# Side-chain swaps in a minibinder against an HPt domain-containing protein

The target is an HPt domain-containing protein from Eubacteriales.

Target sequence: MTTAECYALIGADYTEVLRRMGNEDRVRRFLLKFAEEPSYGLLCRSVEAGDAKEAFRAAHSIKGVCLNLGLTALYRSAGDLCEELRGGAFTDAVPGLLRRVGEDYQKTINGIRELAQA

Starting binder sequence: MIFVKVKRFKDEKGDEYISLIILVRYKNKNGKPEVVNIELTVPAEDFAELVKKLNEILQEARKKSSNPEKLEKLIDKLVEIAISQ

Backbone model:
Amino acid sequence: MTTAECYALIGADYTEVLRRMGNEDRVRRFLLKFAEEPSYGLLCRSVEAGDAKEAFRAAHSIKGVCLNLGLTALYRSAGDLCEELRGGAFTDAVPGLLRRVGEDYQKTINGIRELAQA
Amino acid sequence: MIFVKVKRFKDEKGDEYISLIILVRYKNKNGKPEVVNIELTVPAEDFAELVKKLNEILQEARKKSSNPEKLEKLIDKLVEIAISQ
């Protein structure tokens, strides 16, 4: 599987990330490294702990990483959750927004795992 | 030769970012001119803390502009700043 095919599988923007990173080899290496990105784990733990400020910081970090990697779906879902958490408290909307982040994250991770096996 | 352009923008949610658009021109080992263009985006509130590290890496990259392998590794370090927060 090529890196471009992986981005297509994830539903992400390969043209954008290639423009940002300068070449395909760098895109591949940093996409594979995203599987080790700690902010999603931190997001989940912060929500479980009731720590809305830490959850906000984690969502904001995911948003920034996804912007640079062209992970457009996860960028949007993390951004929506980030906005909801900005006030420093959990609202009734947070569970649904977190589920969407989790779905986008899992789709991304599944694509990365297939790329790593090639 | 390395050119850096800095721009600030807000996304649709009102978050401010700073993008560094970095154009690297060098001669490869065959003597042919090559151009690499990259864009790194960081939250605006993080930029002041990161600017010294970014500048140090860019200055080192200017010194290594005739060595493509070392230049490539320095570009990776710039990307890591944007990716690893």

All structures, and all judgments of whether a swap strengthens, weakens or preserves binding, are computed rather than measured.

## 1. E39K+L40A

When E39K+L40A is modeled, the complex is destabilized, and the starting design remains the incumbent. In the binder's third strand, Glu39 forms a salt bridge with target Arg19 and a backbone hydrogen bond with Arg20. Lys39 keeps neither, plausibly because the arginines repel it. Ala40 loses only a marginal contact with target Asn68, and the binder shifts position.

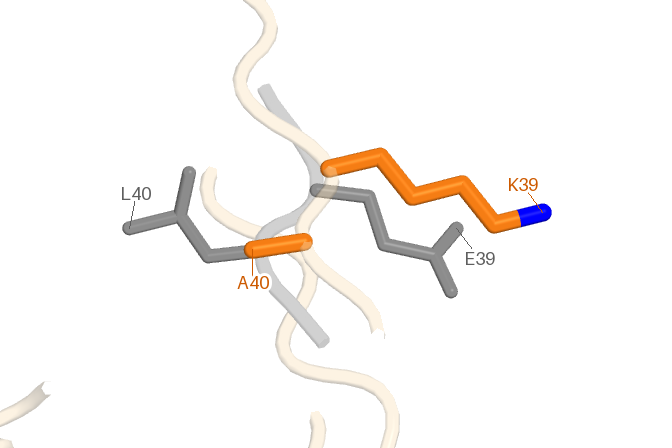
E39K+L40A, with the old binder overlaid on the new pose and no target residue close enough to draw; close-ups show old side chains in gray, new ones in orange and target residues in blue. Each close-up shows one of several predicted models, with close polar atoms joined by dashes; a bond that most other predictions lack is treated as absent in the text.

## 2. K13Y+T41I

The predicted status of K13Y+T41I is improved affinity, and this design becomes the incumbent. In a binder loop, Tyr13 trades a salt bridge with target Asp80 for hydrogen bonds to Asp80 and the Arg76 backbone, and extends its packing to Lys63 and Tyr75. On the third strand, Ile41 packs against target Arg20 where threonine made a hydrogen bond, while binder Glu39 gains a salt bridge to that arginine. Either swap could supply the gain.

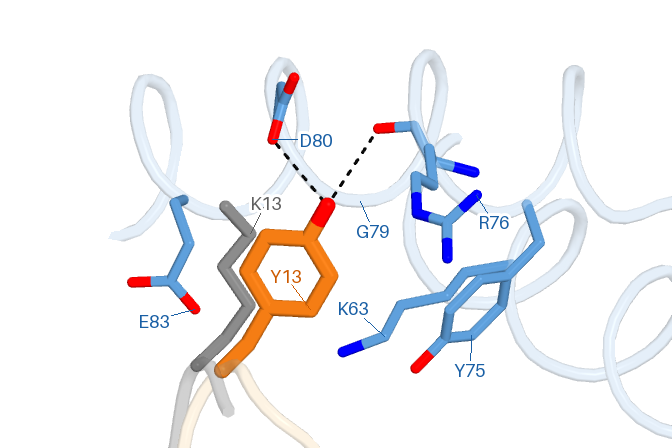
K13Y with target Lys63, Tyr75, Arg76, Gly79, Asp80 and Glu83.

## 3. D15P+Y17M+I38D

For D15P+Y17M+I38D, the computed affinity shows a steep decline from the incumbent. On the binder's second strand, Pro15 forfeits salt bridges with target Lys63 and Arg86, and Met17 loses the packing against Leu67. On the third strand, Asp38 gives up a nonpolar contact with target Met21. The binder moves, and the three losses cannot be weighed separately.

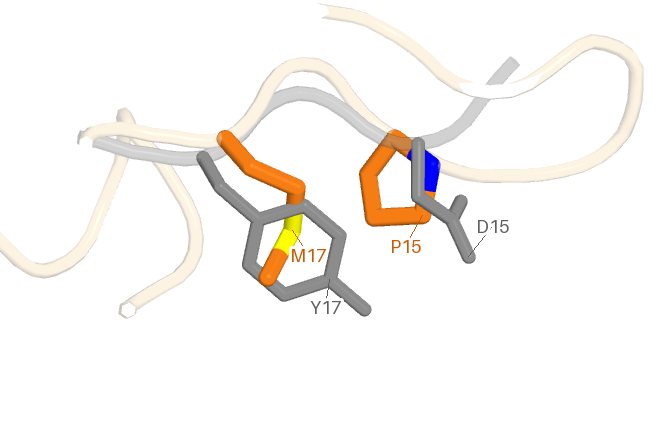
D15P and Y17M, with the old binder overlaid on the new pose and no target residue in range.

## 4. E12K+E72Q

E12K+E72Q probably makes no real difference to predicted affinity and is not kept. Binder loop residue 12 exchanges a salt bridge with target Arg76 for a like-charge pairing. In the binder's second helix, Gln72 meets target Arg26 through a hydrogen bond instead of a salt bridge. Neither ion pair appears essential.

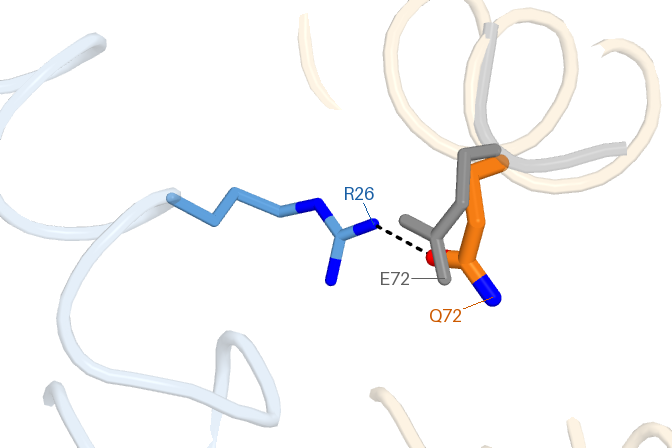
E72Q with target Arg26.

## 5. N37T+L78F+E80M

Modeling N37T+L78F+E80M gives a less stable complex than the incumbent's. Binder Met80, in the second helix, packs on target Phe30 and Lys33 but lacks glutamate's salt bridge to the lysine. Residue 37 remains peripheral, and residue 78 has no lasting target contact. The lost charge may matter, though Phe78 could also disturb the binder's own packing.

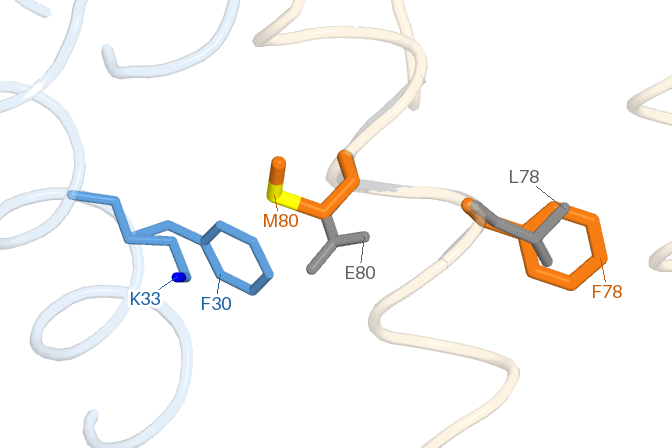
E80M and L78F with target Phe30 and Lys33.

## 6. D11E+Y13S+P43H

With D11E+Y13S+P43H, predicted affinity is diminished relative to the incumbent. In the binder's first strand, Glu11 loses aspartate's salt bridge to target Lys63 and hydrogen bond to Tyr75. Ser13 hydrogen-bonds to Lys63 but retains only Glu83 from the ring's broad packing surface. New hydrogen bonds from binder His43 to target His60 apparently do not compensate.

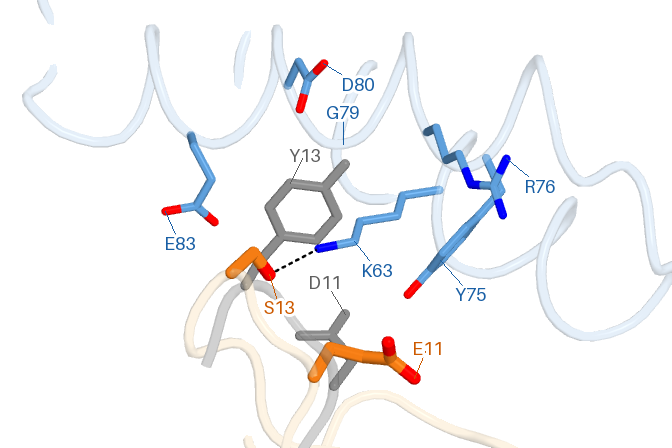
Y13S and D11E with target Lys63, Tyr75, Arg76, Gly79, Asp80 and Glu83.

## 7. E39S+A82L+Q85Y

The prediction for E39S+A82L+Q85Y is a large decline from the incumbent. Binder Ser39 preserves the backbone hydrogen bond with target Arg20 but loses the salt bridges to Arg19 and Arg20. Residues 82 and 85, at the binder's C-terminal end, only graze the target before and after. The missing carboxylate is the likeliest cause, although it is not tested alone.

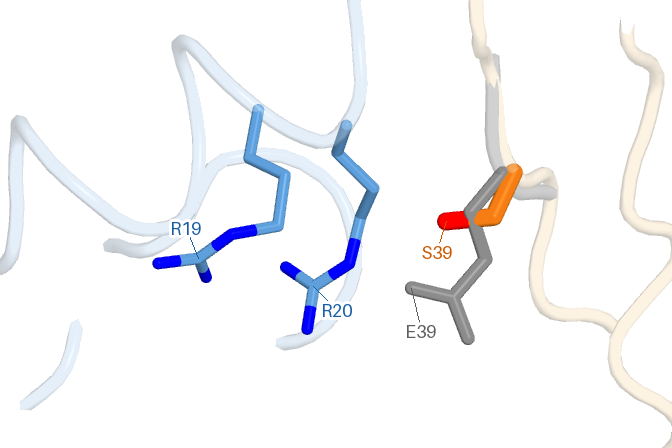
E39S with target Arg19 and Arg20.

## 8. E72H+V79I+I83L

E72H+V79I+I83L probably brings a gain in predicted affinity, and this design becomes the incumbent. All three swaps lie in the binder's second helix. His72 replaces the salt bridge to target Arg26 with a hydrogen bond. Ile79 stays on target Phe30 and exchanges Met21 for Arg26, while Leu83 adds Val65 to the existing contacts with Phe30, Asn68 and Leu69. A closer nonpolar fit is a reasonable explanation, but no single swap can be credited.

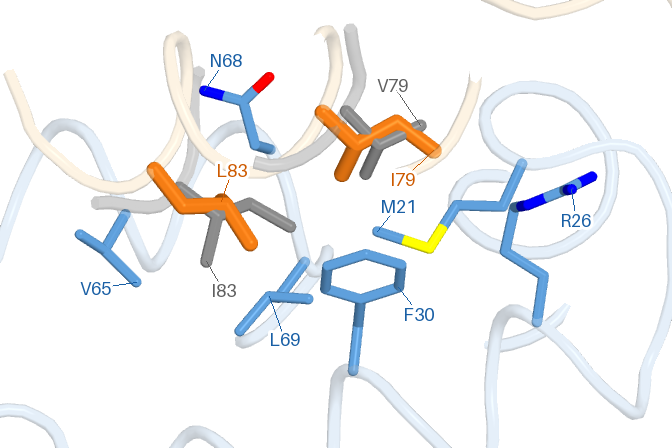
I83L and V79I with target Met21, Arg26, Phe30, Val65, Asn68 and Leu69.

## 9. I2V+K7R+Y13F

When I2V+K7R+Y13F is modeled, complex stability is essentially unaffected, and the incumbent stands. Binder residues 2 and 7, in the first strand, make no sustained target contact. Phe13 loses both of tyrosine's hydrogen bonds but covers the same target patch and also packs on Arg76. This suggests that the ring matters more than the hydroxyl.

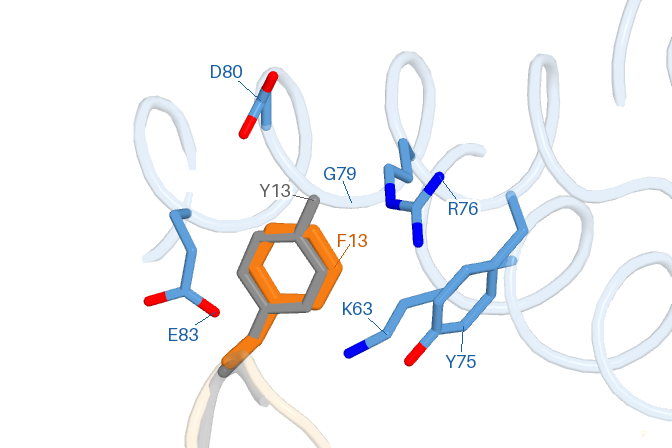
Y13F with target Lys63, Tyr75, Arg76, Gly79, Asp80 and Glu83.

## 10. K5R+N37V

K5R+N37V is predicted to retain the incumbent's affinity and is not adopted. Binder residue 5 does not engage the target, and Val37, like asparagine, only skirts the target stretch from Arg19 to Gly22. Neither position appears to demand much of its side chain.

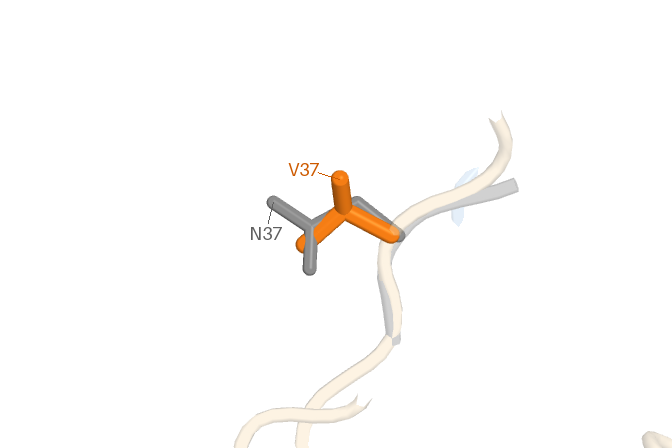
N37V, with no target residue near enough to draw.

## 11. Y17L+E45K+I75L

The computed affinity of Y17L+E45K+I75L shows no real departure from the incumbent, which stays. Binder Leu17 and Leu75 make weaker contact with target Leu67 and Arg26, respectively, and Lys45, in the first helix, loses a glancing contact with His60. New packing of binder Val36 on target Gly22 and of Ile79 on Met21 may offset these losses.

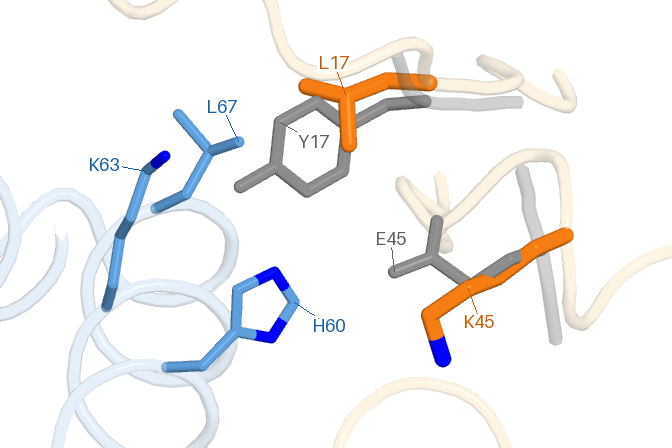
Y17L and E45K with target His60, Lys63 and Leu67.

## 12. F3S+K77Q

F3S+K77Q most likely leaves predicted affinity unchanged and is set aside. Binder residue 3, in the first strand, and residue 77, in the second helix, have no persistent target contact in either form, which is consistent with the outcome.

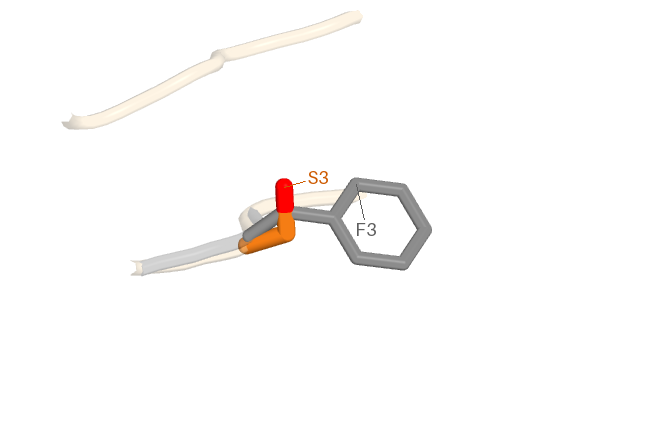
F3S, with no target residue in range.

## 13. L20V+K63E

In the model, L20V+K63E leaves the complex about as stable as before, so the incumbent is retained. Binder residue 20, in the second strand, and the binder's own Lys63, in the first helix, make no steady contact with the target. Even a charge reversal appears tolerated there.

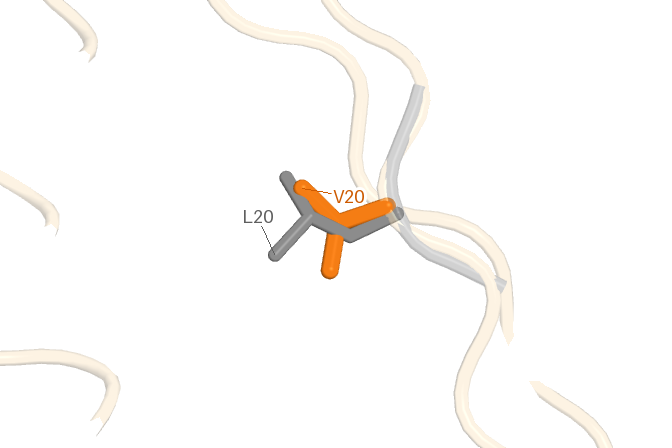
L20V, with no target residue close enough to show.

## 14. E39Y+H72Y

With E39Y+H72Y, predicted affinity is greatly diminished relative to the incumbent. Binder Tyr39 packs on target Arg19 and Arg20 and keeps the backbone hydrogen bond, but cannot form salt bridges. Binder Tyr72 packs on target Arg26 and hydrogen-bonds to Asp25 and Arg29. As in rounds 1 and 7, the decline accompanies loss of the acid at 39, though the bulkier residue 72 may contribute.

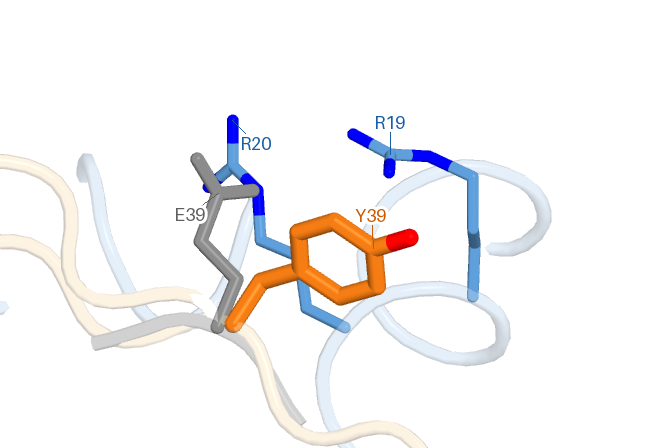
E39Y with target Arg19 and Arg20.

## 15. L40T+I75V+L83Y

The prediction for L40T+I75V+L83Y is a sharp decline from the incumbent. Binder Thr40 gains a hydrogen bond to target Asn68, but Tyr83 loses its packing on that residue, and the shorter Val75 scarcely reaches Arg26. Binder Glu39 also loses its salt bridge to target Arg20. Tyrosine may be too large for the site that leucine fills.

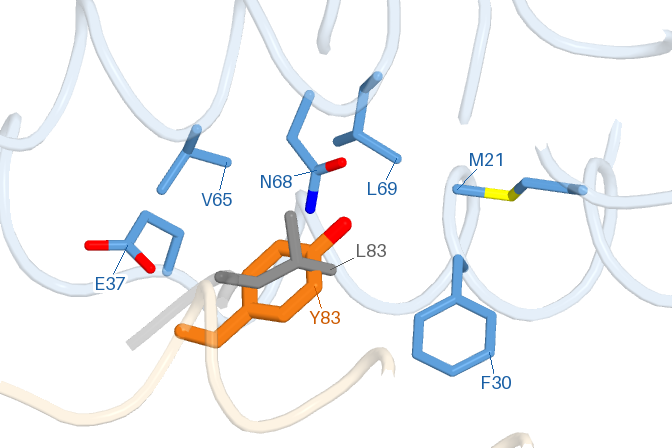
L83Y with target Met21, Phe30, Glu37, Val65, Asn68 and Leu69.

## 16. N37K+H72W+L83W

N37K+H72W+L83W probably causes a large loss in predicted affinity and is not kept. Binder Lys37 remains peripheral, and Trp72 packs on target Arg26 without histidine's hydrogen bond. Trp83 keeps leucine's partners and adds target Met21, which binder Ile38 no longer contacts. The contacts alone do not explain so large a drop, but crowding by the indole rings is plausible.

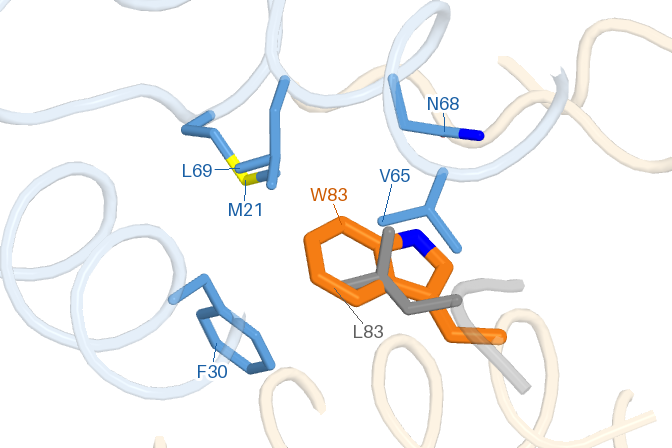
L83W with target Met21, Phe30, Val65, Asn68 and Leu69.

## Final design and target preferences

The best design is the incumbent from round 8, carrying K13Y+T41I+E72H+V79I+I83L. It is predicted to bind better than the starting design, through a confidently modeled interface.

Final binder sequence: MIFVKVKRFKDEYGDEYISLIILVRYKNKNGKPEVVNIELIVPAEDFAELVKKLNEILQEARKKSSNPEKLHKLIDKLIEIALSQ

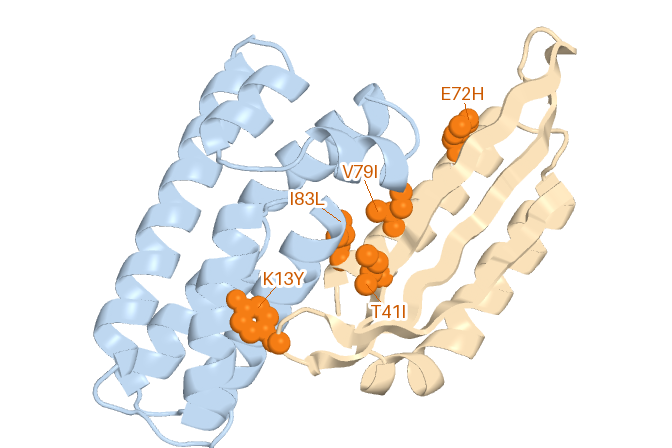
The final complex, with the target in pale blue, the binder in pale orange and side chains that differ from the start as orange spheres.

On the binder's strands and loop, the predictions favor glutamate at 39, facing target Arg19 and Arg20, and an aromatic ring at 13, covering the patch around target Tyr75 and Gly79. They also support keeping binder Asp11 and Asp15 near target Lys63, with isoleucines at 38 and 41 against target Met21 and Leu67.

On the second helix, the predictions favor medium-sized aliphatic residues, Ile79 and Leu83, around target Phe30. The best design flanks these with Glu80 and with Asp76, which pairs with target Arg26 and Arg29. Binder position 72 accepts glutamate, glutamine or histidine, each making a polar contact with target Arg26.

The changes to avoid, each inferred from combined swaps, are removing the acid at 39, shrinking residue 13 to serine, and placing tyrosine or tryptophan at 72 or 83.